# Editing an antibody Fv against a SPOR domain-containing protein

The target is a SPOR domain-containing protein from the Terrabacteria group: MIETVDDTTWFVKRSADASPEAIIDRFGGGFRLRRFSLAESRRTQHGVFVSADAAETAWWRLRQKAR

The starting Fv, numbered sequentially along each chain: VH: EVQLVESGGGLVQPGGSLRLSCAASGFTISEYFMNWVRQAPGKGLEWVGEIYTVKGKITTHYAESVKGRFTISRDDSKNSLYLQMNSLKTEDTAVYYCARFVVVYDLLTGTRESDSPWGQGTTVTVSS VL: DIVMTQTPLSLSVTPGQPASISCKSSQSLDKGFGIILLNWVLQKPGQSPQRLIYEVSKRDSGVPDRFSGSGSGTDFTLKISRVEAEDVGVYYCMQMLNPYTFGQGTKLEIK

Predicted structure:
């Protein structure tokens, strides 16, 4: 699921009470996907997508492949 | 085929109002960032503002020079973008373009897409 | 706002000679993972703007290979190896971090 943080930032979470796994933010004309970490310098980048939904879908596919 | 067509330009007095339209075809306007960019006579390009939607929430941002006077909106049923201009000043005289700016770089697939379609522009003249 | 500064503001070039346009940003456009949102846009006389180069160095479809872009950080360059008459117009660099901003433009003329 996507949880709104502000006008330009969203969390990707398994459920409403779960910790964020990924963060999505505005990056030019797209939505940048990064793995979540409390330290911004540790947030690995995984691409820029046409929509927040596309970025979320990409996160769950990436997580599935990492298994 | 992606196409953007602006309309609604004209002559208006300082302090007046004008509404510009941009008809989009070949894509669904609500799925993308949409932008207004203007160009004063003999001058360079200036970004005016943007509109986009995430999970049904519409967000707009504006250049400081137009904030509080201009409002970007769209009508998804008409696939059209609008710029409402109020309290117009002579320095708002320009050709106004609508544009779709897209950036895609999928690191999982290696897919890259970036396009920058512009309309042909509509002229606004603010003069006494 | 990121200020984009172009030099020169005007060029007059003999056909067949090279041209070079500089664009400097007030802060780095390198925001990680090798994607830099710097475009070059050409506006030919009487036409609307059209993109030539995206992501610093990538040519749009139909753009001749005599156009090349380079740069990183704050310093970017557009080069035309051999200027042709059809290349006349105003060249803008554009950064696509929010808010989007353009350089002042460089007018290219044939002498």

All structures and binding outcomes here are computer predictions, not measurements.

## Trial 1: light p.Phe33Asn

The binder with light p.Phe33Asn is predicted to bind comparably to the running best, here the starting design. In CDR-L1, light Phe33 rests against target Arg32 and Gln45, while the smaller, polar asparagine keeps only Gln45. The Arg32 contact therefore seems dispensable, but with nothing gained, the edit is dropped.

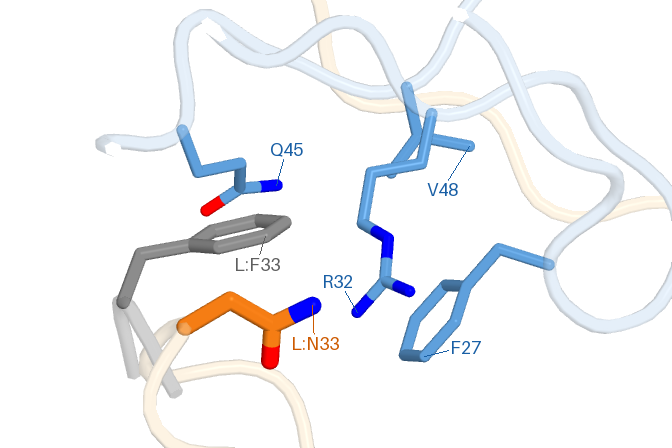
Light p.Phe33Asn, with the old side chain in gray, the new one in orange, and target Phe27, Arg32, Gln45 and Val48 in blue. Each close-up shows one of several predicted models, with close polar atoms joined by dashes; the text follows the consensus of the predictions, so the two can differ.

## Trial 2: light p.Phe33Tyr

If light p.Phe33Tyr is applied, binding is expected to stay flat. Tyrosine preserves the ring and its packing against target Arg32 and Gln45, and adds a backbone hydrogen bond to Gln45. Elsewhere, heavy Tyr52 loses its hold on target Arg26, which may offset any gain. The starting design stays.

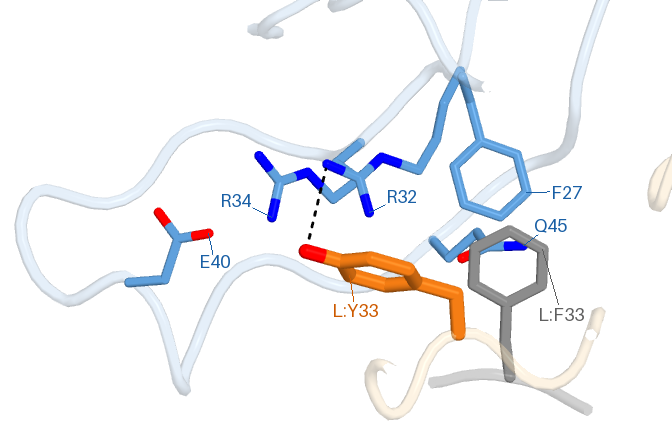
Light p.Phe33Tyr near target Arg32 and Gln45, with the old binder overlaid on the new pose.

## Trial 3: heavy p.Thr53Ser and p.Lys55Arg

With heavy p.Thr53Ser and p.Lys55Arg, both in CDR-H2, predicted affinity rises. Heavy Lys55 lies against target Ile2 and forms a salt bridge with Asp53. Arginine does the same and also pairs with target Glu56, plausibly because its broad guanidinium group can span neighbouring acids.

Neither threonine nor serine at heavy position 53 touches the target consistently, but an effect on loop shape is possible, so the credit cannot be divided. Both edits are carried forward.

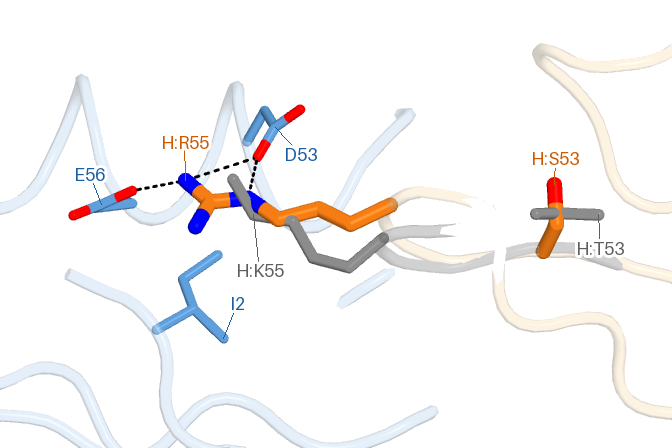
Heavy p.Lys55Arg and p.Thr53Ser, with target Ile2, Asp53 and Glu56.

## Trial 4: heavy p.Asp106Val and light p.Phe33Tyr

The modelled complex suggests that heavy p.Asp106Val with light p.Phe33Tyr leaves binding about unchanged. In CDR-H3, valine meets target Phe49 as aspartate does, so this contact apparently needs no charge. Light Tyr33 gives up a backbone hydrogen bond to target Gln45, but packs against Arg32 and hydrogen-bonds to Arg34 and Glu40. Such bonds may merely replace those made with water. Neither edit is kept.

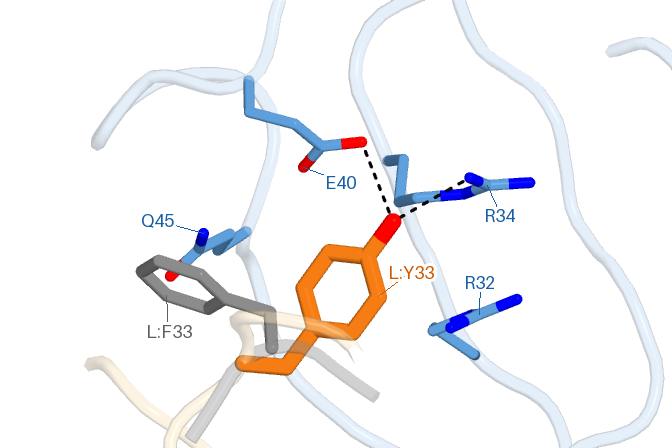
Light p.Phe33Tyr, with target Arg32, Arg34, Glu40 and Gln45.

## Trial 5: heavy p.Tyr52Arg and p.Arg55Lys

Heavy p.Tyr52Arg and p.Arg55Lys give a weaker predicted binder than the running best. In CDR-H2, heavy Tyr52 hydrogen-bonds to the backbone of target Asp7 and leans on Arg26. Arginine does neither and only grazes target Phe31, perhaps because its positive charge is unwelcome beside Arg26. Heavy Lys55 also loses the salt bridge to target Glu56. Either edit could contribute, and both are dropped.

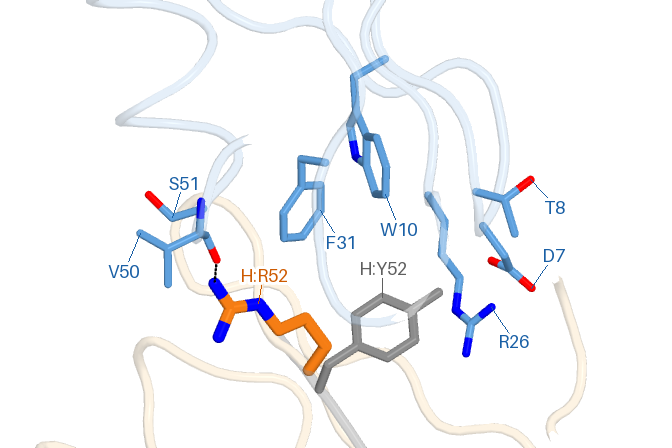
Heavy p.Tyr52Arg, with target Asp7, Trp10, Arg26 and Phe31.

## Trial 6: heavy p.Val54Phe and light p.Met96Tyr

If heavy p.Val54Phe and light p.Met96Tyr are applied, predicted binding goes down. Heavy Val54 in CDR-H2 fits against a hydrophobic patch of target Trp10, Phe31 and Ala52, and phenylalanine reaches Ile2 as well. In CDR-L3, light position 96 contacts target Gly28 with either side chain.

The losses lie elsewhere: heavy Val103 loses its backbone hydrogen bond to target Gly29 and its packing against Val48, and light Tyr100 loses its bond to target Gly28. The added bulk may shift the binder out of position. The running best stands.

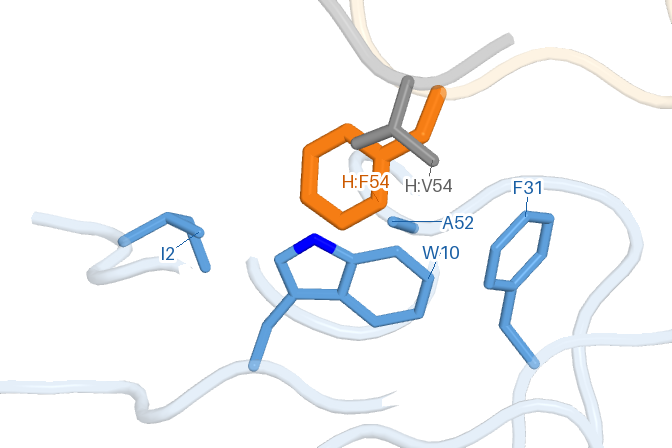
Heavy p.Val54Phe, with target Ile2, Trp10, Phe31 and Ala52.

## Trial 7: heavy p.Phe33Leu

With heavy p.Phe33Leu, computed affinity rises. In CDR-H1, heavy Phe33 covers target Arg26, Gly29, Gly30 and Phe31, whereas leucine touches only Arg26. However, heavy Tyr52 now packs against target Trp10 and Phe31, and heavy Leu107 gains a backbone hydrogen bond with target His46.

A smaller hydrophobic residue may let its neighbours settle more closely, outweighing losses that include the bond from heavy Val103 to target Gly29. Made alone, this edit earns the credit and joins the running best.

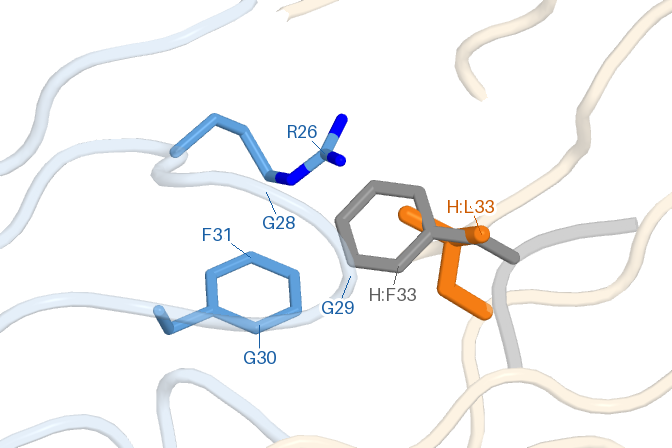
Heavy p.Phe33Leu, with target Arg26, Gly29, Gly30 and Phe31.

## Trial 8: heavy p.Tyr105Val and light p.Phe33Asn

Modelling suggests that heavy p.Tyr105Val with light p.Phe33Asn makes little difference to binding. Heavy position 105 in CDR-H3 bonds backbone to backbone with target Val48, which valine can do as well as tyrosine. Light Asn33 gives up the ring's contacts with target Arg32 and Val48, but stays against Phe27 and hydrogen-bonds to Gln45. Neither edit is retained.

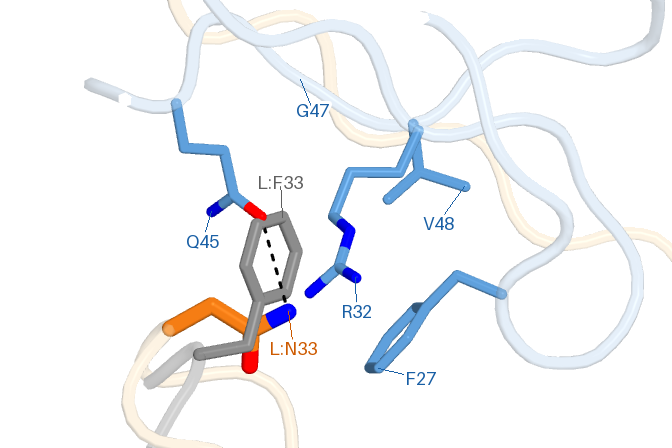
Light p.Phe33Asn, with target Phe27, Arg32, Gln45 and Val48.

## Trial 9: heavy p.Phe101Tyr and p.Leu107Ile

The binder with heavy p.Phe101Tyr and p.Leu107Ile is predicted to be on a par with the running best. Both are conservative CDR-H3 edits. Either ring at heavy position 101 only brushes target Gly29. Heavy Ile107, like leucine, sits against target Gln45 and His46 and keeps the backbone bond to His46. The running best stays as it is.

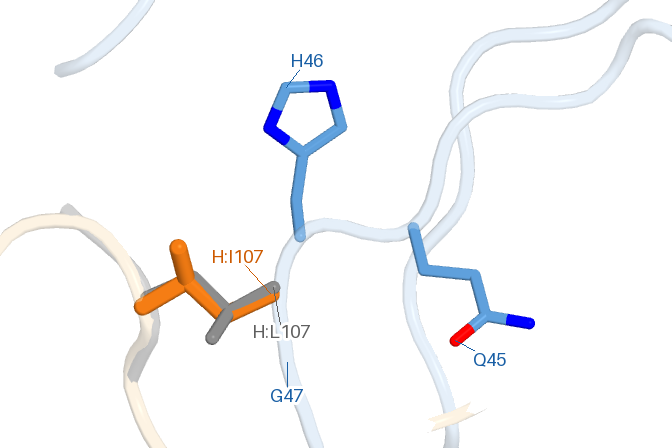
Heavy p.Leu107Ile, with target Gln45, His46 and Gly47.

## Trial 10: heavy p.Tyr32Phe and p.Tyr52Lys

If heavy p.Tyr32Phe and p.Tyr52Lys are applied, binding is expected to go down sharply. Heavy position 32 in CDR-H1 touches target Val50 with or without its hydroxyl. Heavy Lys52 retains the tyrosine's contacts with target Asp7, Trp10, Arg26 and Phe31, but places a positive charge close to Arg26. Heavy Lys57 and Thr59 also let go of target Asp7.

Repulsion is a likely explanation and fits the arginine in trial 5, although neither edit is tested alone. The pair is discarded.

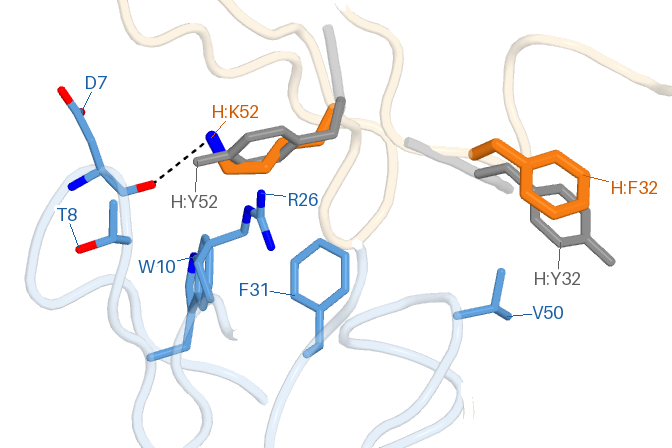
Heavy p.Tyr52Lys and p.Tyr32Phe, with target Asp7, Trp10, Arg26, Phe31 and Val50.

## Trial 11: heavy p.Leu33Thr and p.Val54Leu

With heavy p.Leu33Thr and p.Val54Leu, predicted affinity falls. Heavy Thr33 trades packing against target Arg26 for a hydrogen bond, and heavy Leu54 keeps target Trp10 and Ala52 but loses Phe31. Heavy Tyr52, Lys57 and Thr59 all lose their links to target Asp7. As in trial 6, a residue larger than valine may displace the binder, though the polar threonine could also be responsible. Both edits are dropped.

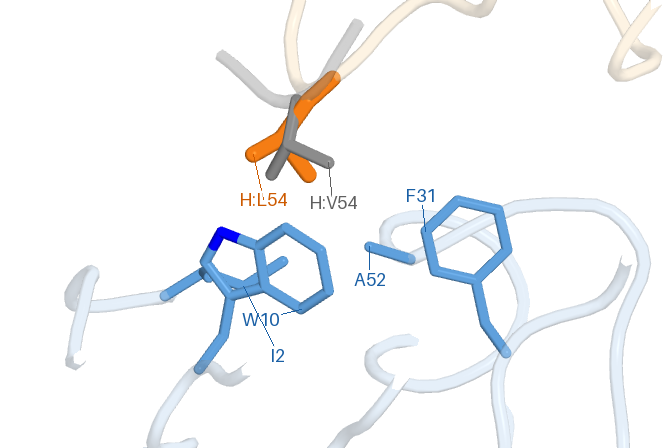
Heavy p.Val54Leu, with target Ile2, Trp10, Phe31 and Ala52.

## Trial 12: heavy p.Tyr52Phe and p.Arg55Lys

The modelled complex suggests that heavy p.Tyr52Phe with p.Arg55Lys tightens binding. Lacking the hydroxyl, heavy Phe52 loses the hydrogen bond to target Asp7, but its ring stays against Trp10, Arg26 and Phe31. Heavy Lys55 keeps the salt bridge to target Glu56, exchanges the one to Asp53 for packing and a backbone hydrogen bond, and touches Ile2. Heavy Leu33 now reaches target Phe31, and heavy Val54 reaches target Ile2.

Closer hydrophobic packing may outweigh the polar losses, which include the salt bridge from heavy Lys57 to target Asp7. The same lysine edit accompanies a predicted decline in trial 5, hinting that the choice at heavy position 52 matters, though the backgrounds differ. Both edits are carried forward.

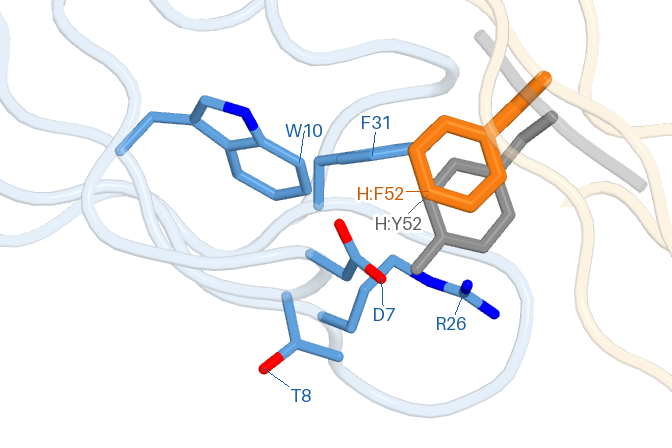
Heavy p.Tyr52Phe, with target Asp7, Trp10, Arg26 and Phe31.

## Trial 13: heavy p.Lys55Arg and light p.Phe33Gly

Heavy p.Lys55Arg and light p.Phe33Gly yield a weaker predicted binder than the running best. Heavy Arg55 holds target Ile2 and Glu56 but loses Asp53. Light Phe33 spreads across target Phe27, Arg32, Arg34, Gln45 and Val48, while glycine scarcely reaches Gln45. Because arginine is part of the gain in trial 3, the missing side chain and added flexibility of glycine are plausible causes, but unproven. Neither edit is kept.

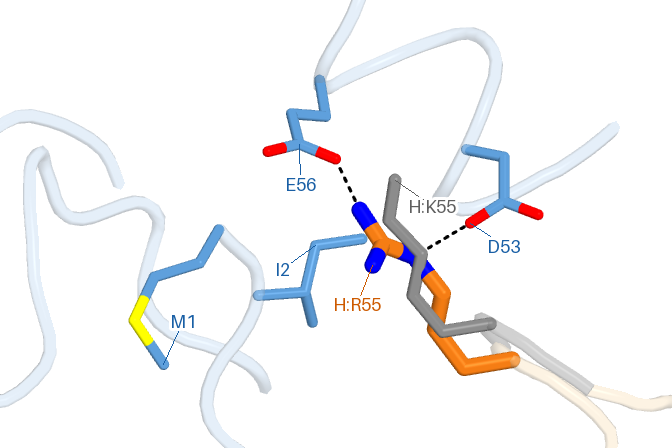
Heavy p.Lys55Arg, with target Met1, Ile2, Asp53 and Glu56.

## Trial 14: light p.Phe33Gln and p.Tyr100His

If light p.Phe33Gln and p.Tyr100His are applied, computed binding stays level. Light Gln33 loses target Arg34 and Val48, but keeps Phe27 and Arg32 and hydrogen-bonds to Gln45. In CDR-L3, the shorter histidine loses the tyrosine's hydrogen bonds to the backbone of target Gly28 and Gly29. Other residues may compensate: light Met96 forms a backbone bond with target Gly29, and light Lys31 and Leu97 meet target Phe27. The running best is unchanged.

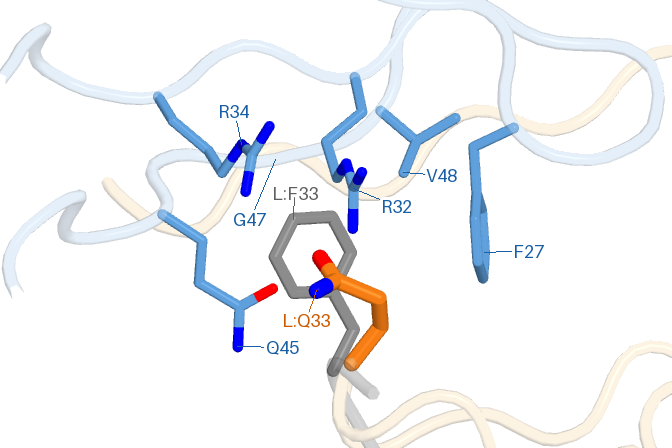
Light p.Phe33Gln, with target Phe27, Arg32, Arg34, Gln45 and Val48.

## Trial 15: light p.Phe33Leu

With light p.Phe33Leu, predicted affinity stays about where it is. Leucine keeps the ring's contacts with target Phe27, Arg32 and Gln45 and gives up Arg34 and Val48. Partial coverage of this surface again appears sufficient, and the edit is not adopted.

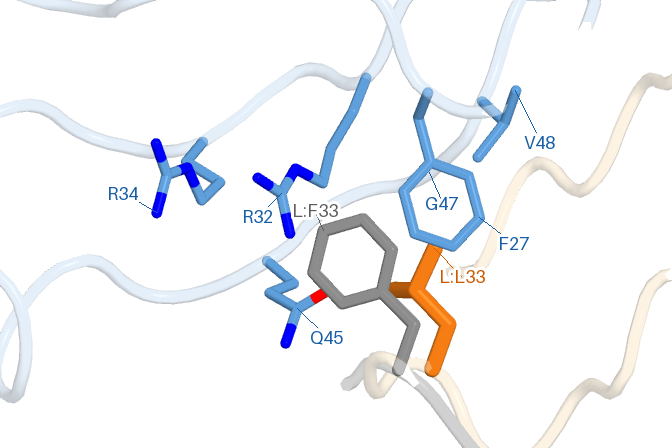
Light p.Phe33Leu, with target Phe27, Arg32, Arg34, Gln45 and Val48.

## What this target wants from a binder

The best design overall comes from trial 12 and is predicted to bind far better than the start, with a confidently modelled interface. It carries heavy p.Phe33Leu, p.Tyr52Phe and p.Thr53Ser, while heavy position 55 is back to lysine.

Its sequence: VH: EVQLVESGGGLVQPGGSLRLSCAASGFTISEYLMNWVRQAPGKGLEWVGEIFSVKGKITTHYAESVKGRFTISRDDSKNSLYLQMNSLKTEDTAVYYCARFVVVYDLLTGTRESDSPWGQGTTVTVSS VL: DIVMTQTPLSLSVTPGQPASISCKSSQSLDKGFGIILLNWVLQKPGQSPQRLIYEVSKRDSGVPDRFSGSGSGTDFTLKISRVEAEDVGVYYCMQMLNPYTFGQGTKLEIK

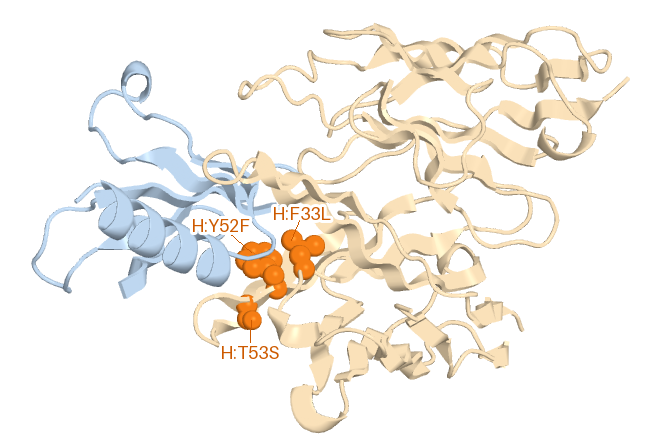
The whole final complex, with the target in pale blue, the binder in pale orange, and side chains that differ from the start as orange spheres.

The predictions favor a snug hydrophobic cluster around target Trp10 and Phe31: leucine at heavy position 33, an uncharged aromatic ring at 52 and a compact valine at 54. Complementary charges flank it, with heavy Glu50 facing target Arg26 and a basic residue at heavy position 55 facing target Asp53 and Glu56. Neither lysine nor arginine is consistently preferred there.

Heavy positions 105 to 107 lie along target Gln45 to Phe49, partly through backbone bonds, and tolerate the replacements tried. Light Ile35 and Leu37 cover target Phe27, and light Tyr100 meets target Gly28 and Gly29. Light position 33 accepts aromatic, aliphatic and amide side chains alike.

The predictions argue against a positive charge at heavy position 52, extra bulk at heavy 54, and possibly threonine at heavy 33 or glycine at light 33, though each warning rests on paired edits. Overall, they favor side chains that let neighbouring loops fit well over those that simply add contacts of their own.